User: What surface does this nanobody cover on its target, the small ribosomal subunit protein bS6 from Clostridia?

Target: MDKYEILYIIRCDVEDDRKNAIVEKFENLVGTLGGTVDTLDKWGLKKFAYEIGKQNEGYYVLMNVTCSKEAQAEIDRQMRNDETILRQMIIKK

Starting nanobody: QVQLVESGGGLVQVGGSLRLSCVVSGSISSLYPAGWYRQAPGKRREMVADIMFTGDTYYAGSVKGRFTISRDNAKKTSYLQMNNVKPEDTGVYYCRLLAPDEYWGQGTQVTVSS

Co-folded model of the target and the binder:
């Protein structure tokens, strides 16, 4: 089990209730994969300096998690395949 | 409290090179977007270069091929390498950081002379 920092951006054009559901989805996924969410910080809606996915802004979420290398890889895979996620990055702390 | 301090500005001859640095102090995420903006006298502040937390880079058309943004997360520092500078590059250069709030440095002057 190692500590990871995960930053991801949700599309700005999804409704607030859906944004909350997406945050909960990935928070629950950490637990499902045997990890722990140590902190979760919703940075909120932020404007981009350039267009990303035809969006001018996105909803940023930061998680600090404790999980296996395999779990963080699966989280990364699911984020890459989720059409509501514009960008994500996971780094080991 | 997050603070940004730019350095490396000054006088540079046309065609020359200059490297700007922006050191971030305070408690921040290791994953943060960073950017460089500039403002010439009588003009609006404009984006020069941006680096996403994923490492992807973006540049204003006027600087593509001449400027390079980079960062060193361990040192909490972003860099703007300015090559083949032109008179129109003259201005005050500001670093910008988002984590989670927007932060700006106080600026560093770059003056390009012939």
């Amino acid at each position: 089990m190692d500590k990871y920092e995960i930053l991801y951006i949700i599309r700005c054009d999804v409704e607030d209730d859906r944004k909350n559901a997406i945050v909960e989805k990935f928070e629950n996924l950490v637990g499902t994969l045997g990890g722990t969410v140590d902190t979760l910080d919703k940075w909120g809606l932020k404007k981009f300096a350039y267009e990303i996915g035809k969006q001018n802004e996105g909803y940023y979420v930061l998680m600090n998690v404790t999980c296996s290398k395999e779990a963080q890889a699966e989280i990364d895979r699911q984020m890459r395949n989720d059409e509501t996620i514009l960008r994500q990055m996971i780094i080991k702390k | 409290q997050v603070q940004l301090v730019e350095s490396g500005g000054g006088l540079v001859q046309v065609g020359g090179s200059l490297r700007l640095s922006c050191v971030v102090s305070g408690s921040i995420s290791s994953l943060y977007p960073a950017g460089w903006y500039r403002q010439a006298p009588g003009k609006r502040r404009e984006m020069v270069a941006d680096i996403m937390f994923t490492g992807d880079t973006y540049y204003a058309g006027s600087v593509k091929g001449r400027f390079t943004i980079s960062r060193d997360n361990a040192k909490k520092t972003s860099y703007l390498q300015m090559n083949n500078v032109k008179p129109e590059d003259t201005g005050v250069y500001y670093c910008r950081l988002l984590a989670p709030d927007e932060y700006w440095g106080q600026g560093t002057q770059v003056t390009v002379s012939s």

Expert: It covers a face of beta strands and an adjoining loop, where hydrophobic and aromatic side chains lie among charged ones. All structures and binding effects here are computed, and none is measured. Residues are numbered sequentially along each chain, not by an antibody scheme.

User: What does leucine 98 to phenylalanine do in the nanobody's CDR3?

Expert: This variant greatly underperforms the starting design in silico, so leucine stays. Leu98 rests against the target's Lys46 and Tyr60. The larger, rigid ring may not fit there, but the variant has no reliable predicted placement from which to tell.

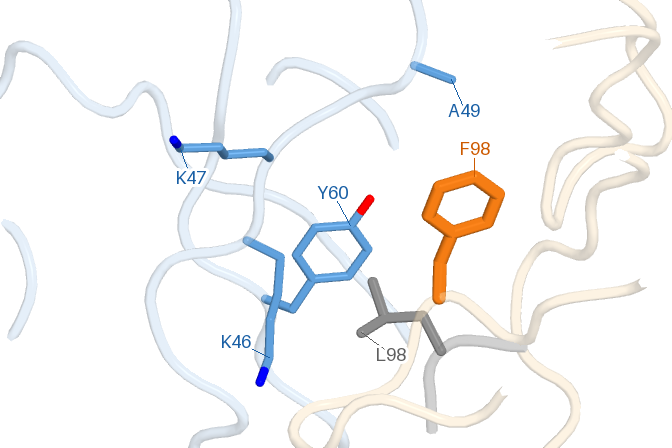
Leucine 98 to phenylalanine is overlaid on the earlier pose, with the old side chain gray, the new one orange, and target Lys46, Lys47, Ala49 and Tyr60 blue. Dashes in these pictures mark polar contacts in a single prediction; the discussion ignores those that don't recur across predictions.

User: And proline 100 to lysine, in the same loop?

Expert: The modelled interaction gets much stronger. Lysine keeps proline's contact with target Trp43 and its backbone hydrogen bond to Lys46, and adds a salt bridge to target Asp41. That charge pairing probably outweighs losses elsewhere, including binder Asp50's hydrogen bond to target Tyr50. This variant becomes the parent sequence, on which further mutations build.

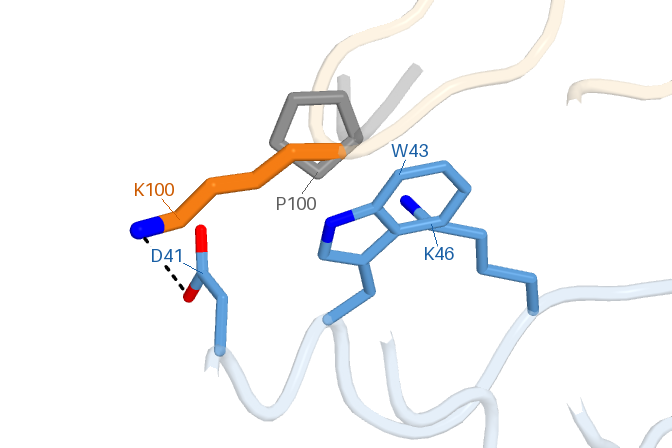
Proline 100 to lysine is shown with target Asp41, Trp43 and Lys46.

User: What about serine 29 to alanine, in CDR1?

Expert: It is predicted to be neutral, so the parent sequence stays. Alanine still touches target Trp43 but loses Leu62, while binder Ser30 gains a hydrogen bond to target Lys93. The hydroxyl at position 29 seems dispensable.

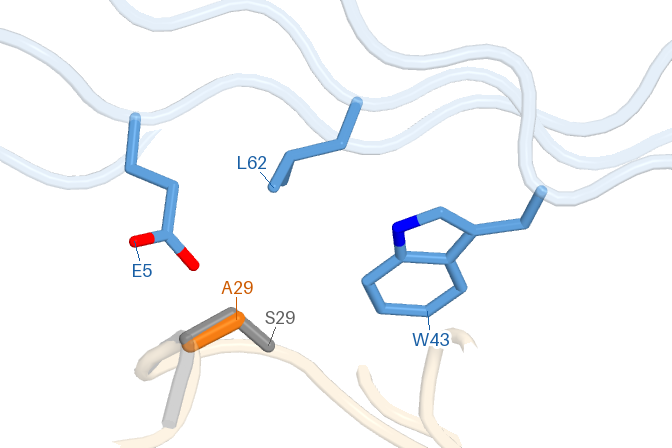
Serine 29 to alanine is shown with target Glu5, Trp43 and Leu62.

User: How does proline 33 to aspartate fare in CDR1?

Expert: This variant is predicted to bind more tightly. Proline only leans on target Tyr60, whereas aspartate also hydrogen-bonds to it, plausibly giving the tyrosine hydroxyl a good partner. Binder Met47, Asp50 and Met52 also regain contacts with the target's loop at Ala49, Tyr50 and Ile52. The parent sequence now carries Asp33 and Lys100.

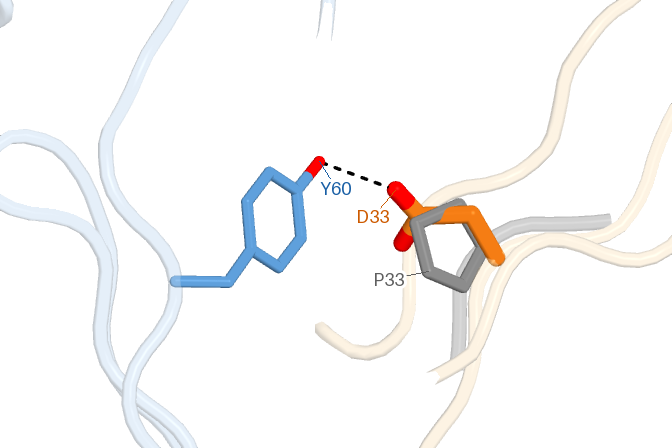
Proline 33 to aspartate appears beside target Tyr60.

User: What happens with alanine 99 to threonine, in CDR3?

Expert: The mutation is predicted to be harmless but brings no gain, so alanine stays. Threonine keeps the contact with target Trp43, and the loss of a backbone hydrogen bond to target Lys46 has no evident cost.

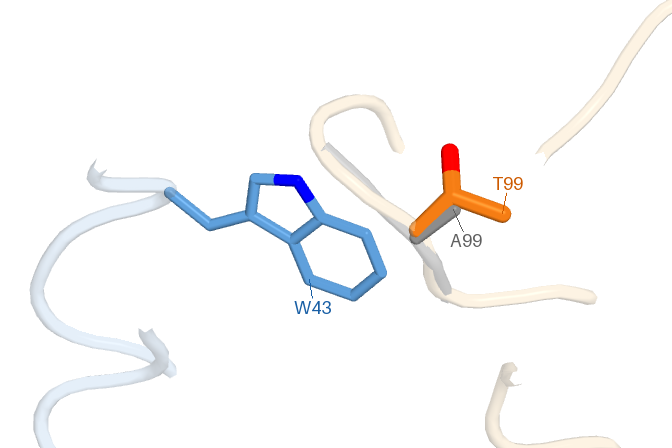
Alanine 99 to threonine appears beside target Trp43.

User: And phenylalanine 53 to tyrosine, in CDR2?

Expert: It is predicted to be deleterious and is dropped. Phe53 sits in a largely hydrophobic patch formed by target Leu7, Ile9, Tyr60, Arg87, Gln88 and Met89. Tyrosine's hydroxyl bonds to the backbone of Leu7 and Arg87, but binder Leu31, Asp33 and Thr54 lose some packing. Burying a polar group there may cost more than the new bonds repay.

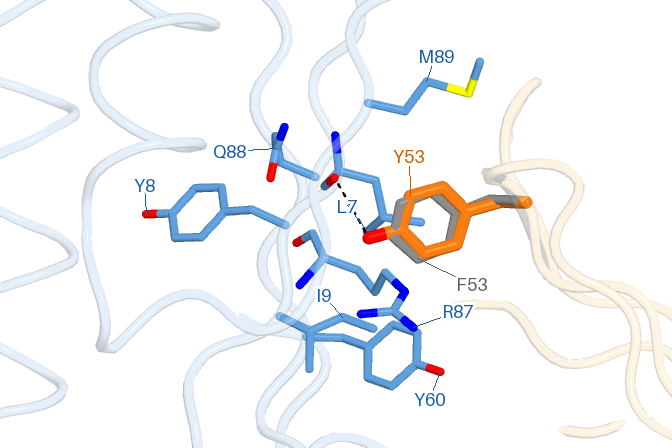
Phenylalanine 53 to tyrosine is shown among target Leu7, Ile9, Tyr60, Arg87 and Met89.

User: What does tyrosine 32 to arginine do in CDR1?

Expert: The modelled interaction is essentially unchanged, and tyrosine stays. Either residue only grazes target Leu7, which may be why the added charge matters little.

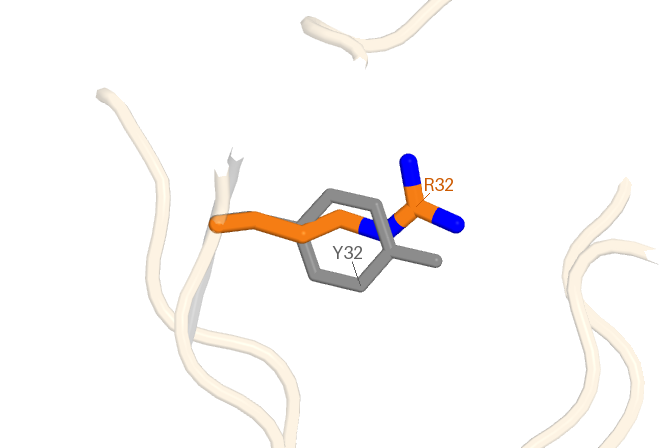
Tyrosine 32 to arginine is shown with no target residue near enough to draw.

User: How about lysine 100 to arginine?

Expert: It matches the parent sequence in silico, so lysine is retained. Arginine makes the same contacts with target Asp41, Trp43 and Lys46, salt bridge included, suggesting that either long, positive side chain serves.

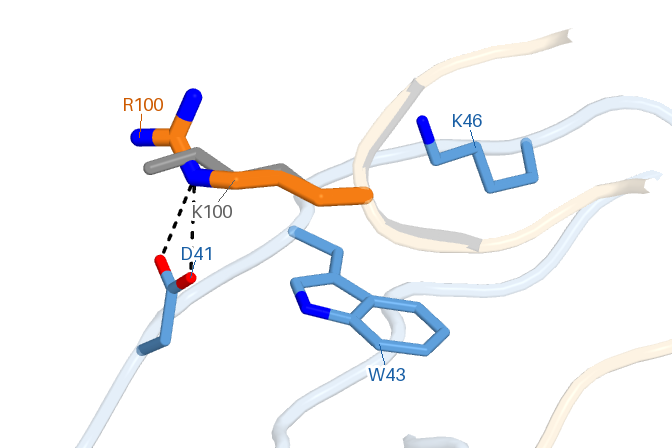
Lysine 100 to arginine is shown with target Asp41, Trp43 and Lys46.

User: And aspartate 33 to asparagine?

Expert: This is predicted to be neutral, and aspartate remains. The uncharged amide loses the packing against target Tyr60 but keeps the hydrogen bond, so that bond probably matters more than the negative charge.

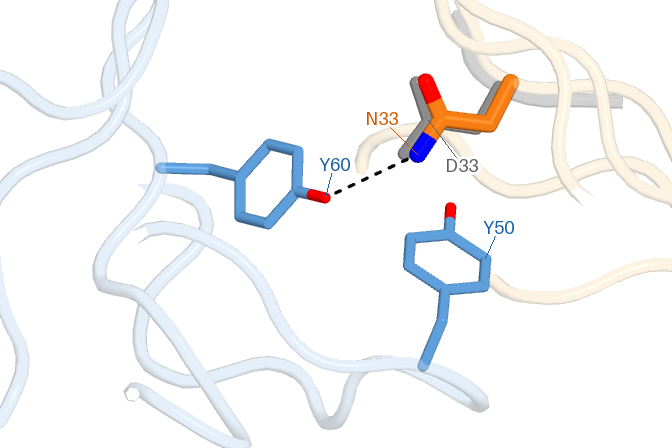
Aspartate 33 to asparagine appears with target Tyr50 and Tyr60.

User: What comes of arginine 96 to lysine, at the start of CDR3?

Expert: Predicted binding hardly moves, and the parent sequence stands. Arginine merely brushes target Lys47 and lysine makes no lasting contact, so there seems to be little to lose.

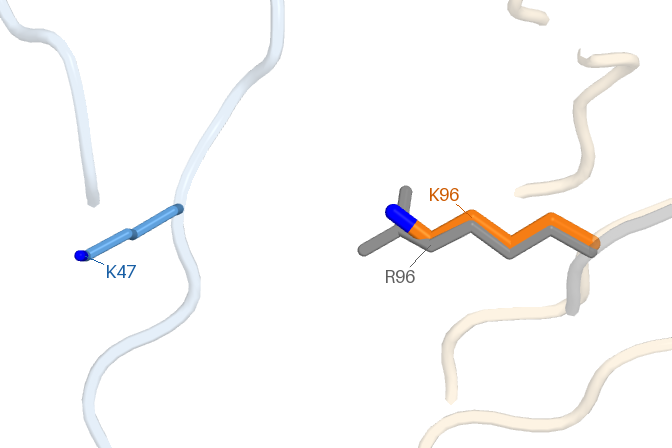
Arginine 96 to lysine appears with target Lys47.

User: What about aspartate 56 to glutamate, in CDR2?

Expert: It is predicted to be harmless, though it is not carried forward. The longer acid keeps the salt bridge to target Arg87 and also lies against it. That gain may be offset by losses such as binder Tyr58's hydrogen bond to the same arginine.

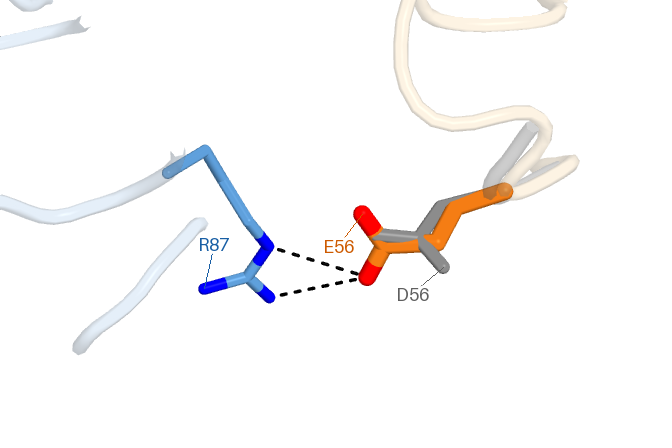
Aspartate 56 to glutamate is shown beside target Arg87.

User: What does aspartate 101 to glycine do in CDR3?

Expert: The variant performs about as well as the parent sequence in silico, so aspartate is kept. With or without a side chain, this position only skims target Lys46, and the acid seems to contribute little. Binder Ser29 picks up a contact with target Leu62, to no apparent advantage.

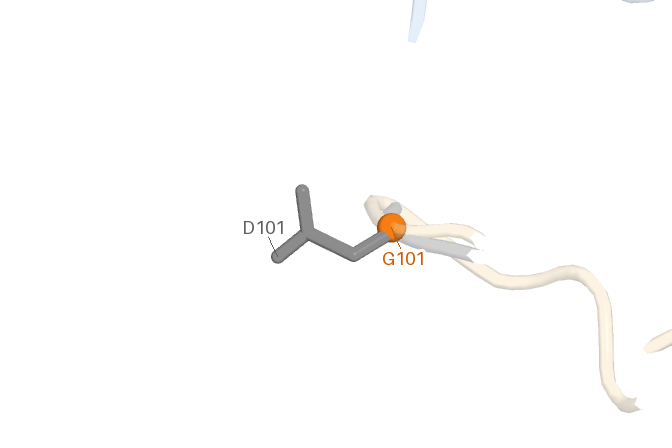
Aspartate 101 to glycine appears with no target residue close enough to be drawn.

User: How does leucine 31 to tryptophan fare in CDR1?

Expert: The modelled interaction gets much weaker, so leucine stays. Leu31 nestles among target Glu5, Ile6, Leu7, Met89 and Ile91, and both it and binder Ser30 make backbone hydrogen bonds to Glu5. With tryptophan, other hydrogen bonds replace these, the Ile6 contact goes, and binder Asp50 loses its bond to target Tyr50. The bulky ring probably shifts how the nanobody sits.

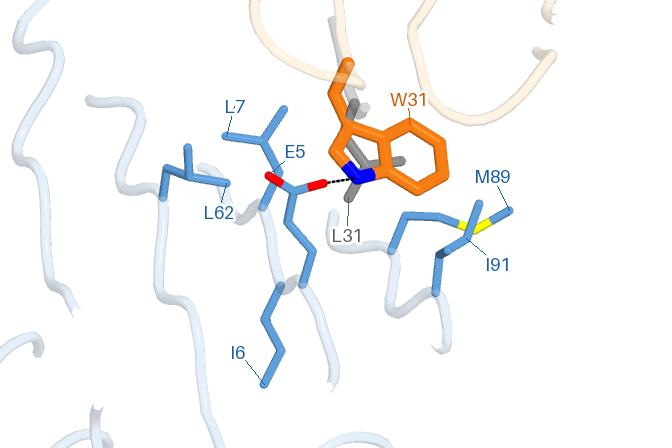
Leucine 31 to tryptophan is shown among target Glu5, Ile6, Leu7, Met89 and Ile91.

User: And leucine 31 to methionine?

Expert: This mutation is predicted to be neutral, and the parent sequence keeps leucine. Methionine touches the same target residues and also reaches Leu62 and Ile90. The backbone hydrogen bonds from binder positions 30 and 31 to target Glu5 disappear, while binder Ser29 forms a bond to that glutamate. A flexible hydrophobic chain can apparently adapt to this patch in a way that tryptophan's double ring cannot.

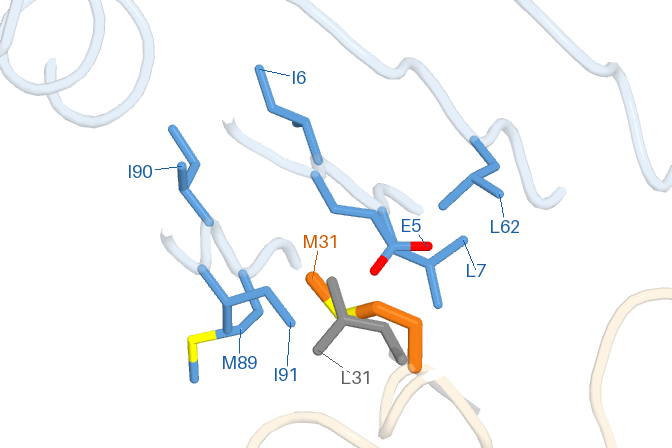
Leucine 31 to methionine is shown among target Glu5, Ile6, Leu7, Leu62, Met89, Ile90 and Ile91.

User: What happens with aspartate 33 to tyrosine?

Expert: The variant is predicted to bind far more weakly and is set aside. Tyrosine gives up aspartate's hydrogen bond and packing with target Tyr60, and makes only glancing contact with target Phe48, Ala49 and Tyr50. Contacts change along CDR1 too, with binder Ser29 and Tyr32 bonding to target Glu5 in place of Ser30 and Leu31. The ring is probably too large for a site that accepts aspartate or asparagine.

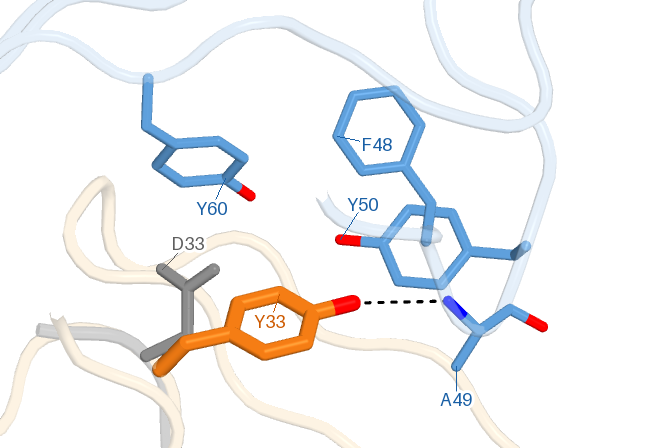
Aspartate 33 to tyrosine appears with target Phe48, Ala49, Tyr50 and Tyr60.

User: How about tyrosine 58 to phenylalanine, in CDR2?

Expert: The modelled interaction holds steady, and tyrosine remains. Removing the hydroxyl ends the hydrogen bond to target Arg87, but the ring still rests on target Tyr50. That bond seems expendable, perhaps because binder Asp56 already pairs with the arginine.

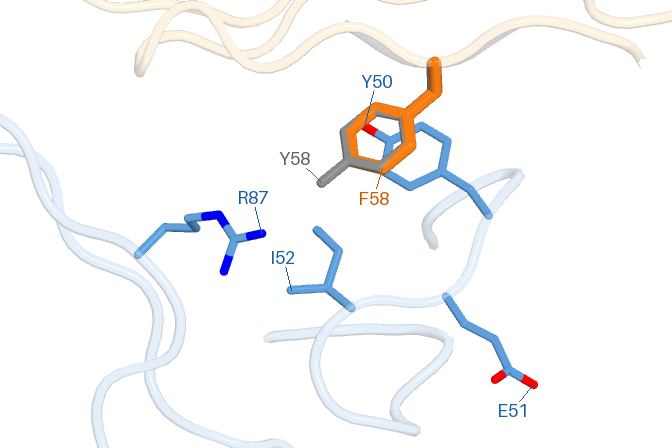
Tyrosine 58 to phenylalanine is shown with target Tyr50, Glu51, Ile52 and Arg87.

User: What comes of tyrosine 32 to asparagine?

Expert: It is predicted to be harmless, leaving the parent sequence as it is. Like tyrosine and arginine, the smaller asparagine scarcely reaches target Leu7. Similar results from three such different side chains suggest that this position does little at the interface.

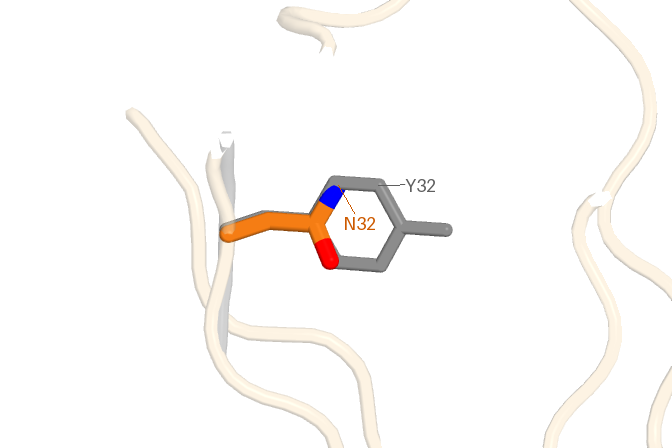
Tyrosine 32 to asparagine is shown without target residues, as none lies close enough.

User: And serine 29 to isoleucine?

Expert: The mutation is predicted to be very harmful, so serine stays. Serine lies against target Trp43, whereas isoleucine finds no consistent contact. Binder Ser30 and Leu31 lose their backbone hydrogen bonds to target Glu5, and binder Tyr32 comes into contact with Glu5 and Leu7. Since alanine is tolerated here, the likely trouble is the branched side chain's bulk, which may displace CDR1.

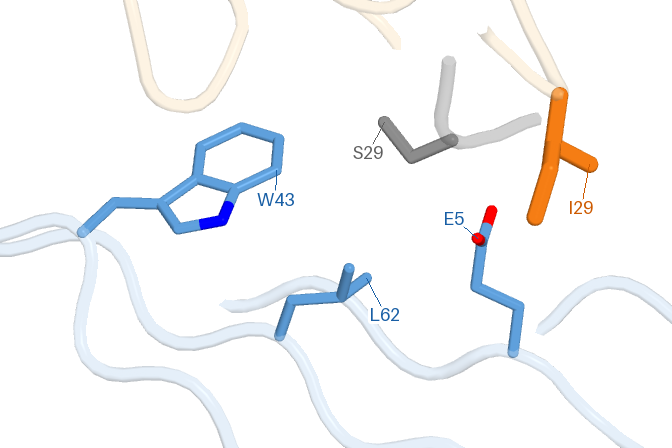
Serine 29 to isoleucine appears with target Glu5, Trp43 and Leu62.

User: Which design comes out best overall?

Expert: The one combining proline 33 to aspartate with proline 100 to lysine. It greatly outperforms the starting nanobody in silico, and its interface is predicted with confidence.

Final nanobody: QVQLVESGGGLVQVGGSLRLSCVVSGSISSLYDAGWYRQAPGKRREMVADIMFTGDTYYAGSVKGRFTISRDNAKKTSYLQMNNVKPEDTGVYYCRLLAKDEYWGQGTQVTVSS

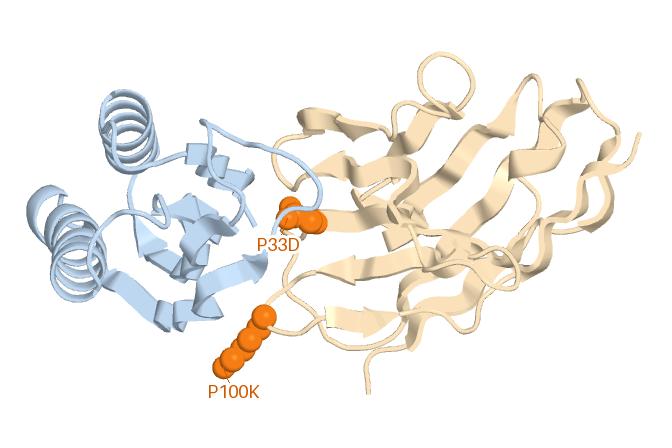
The whole final complex is shown with the target pale blue, the binder pale orange, and the side chains of binder Asp33 and Lys100 as orange spheres.

User: So what does this target want from a binder?

Expert: The predictions favor a hydrophobic center with well-matched polar partners around it. Binder Phe53 and a leucine or methionine at position 31 cover the target's strands around Leu7 and Met89. A lysine or arginine at binder position 100 pairs with target Asp41 while lying against Trp43, and an aspartate or asparagine at position 33 hydrogen-bonds to target Tyr60. Either acid at binder position 56 can meet target Arg87, and tyrosine or phenylalanine at 58 can rest on target Tyr50. Binder positions 32, 96, 99 and 101 tolerate the substitutions tried.

What the predictions mainly disfavor is added bulk where the binder already lies close to the target. They favor keeping position 29 small, as serine or alanine, and avoiding tryptophan at 31, tyrosine at 33 and phenylalanine at 98, though the structural reason at 98 is uncertain. At position 53, they favor the plain phenylalanine ring without a hydroxyl.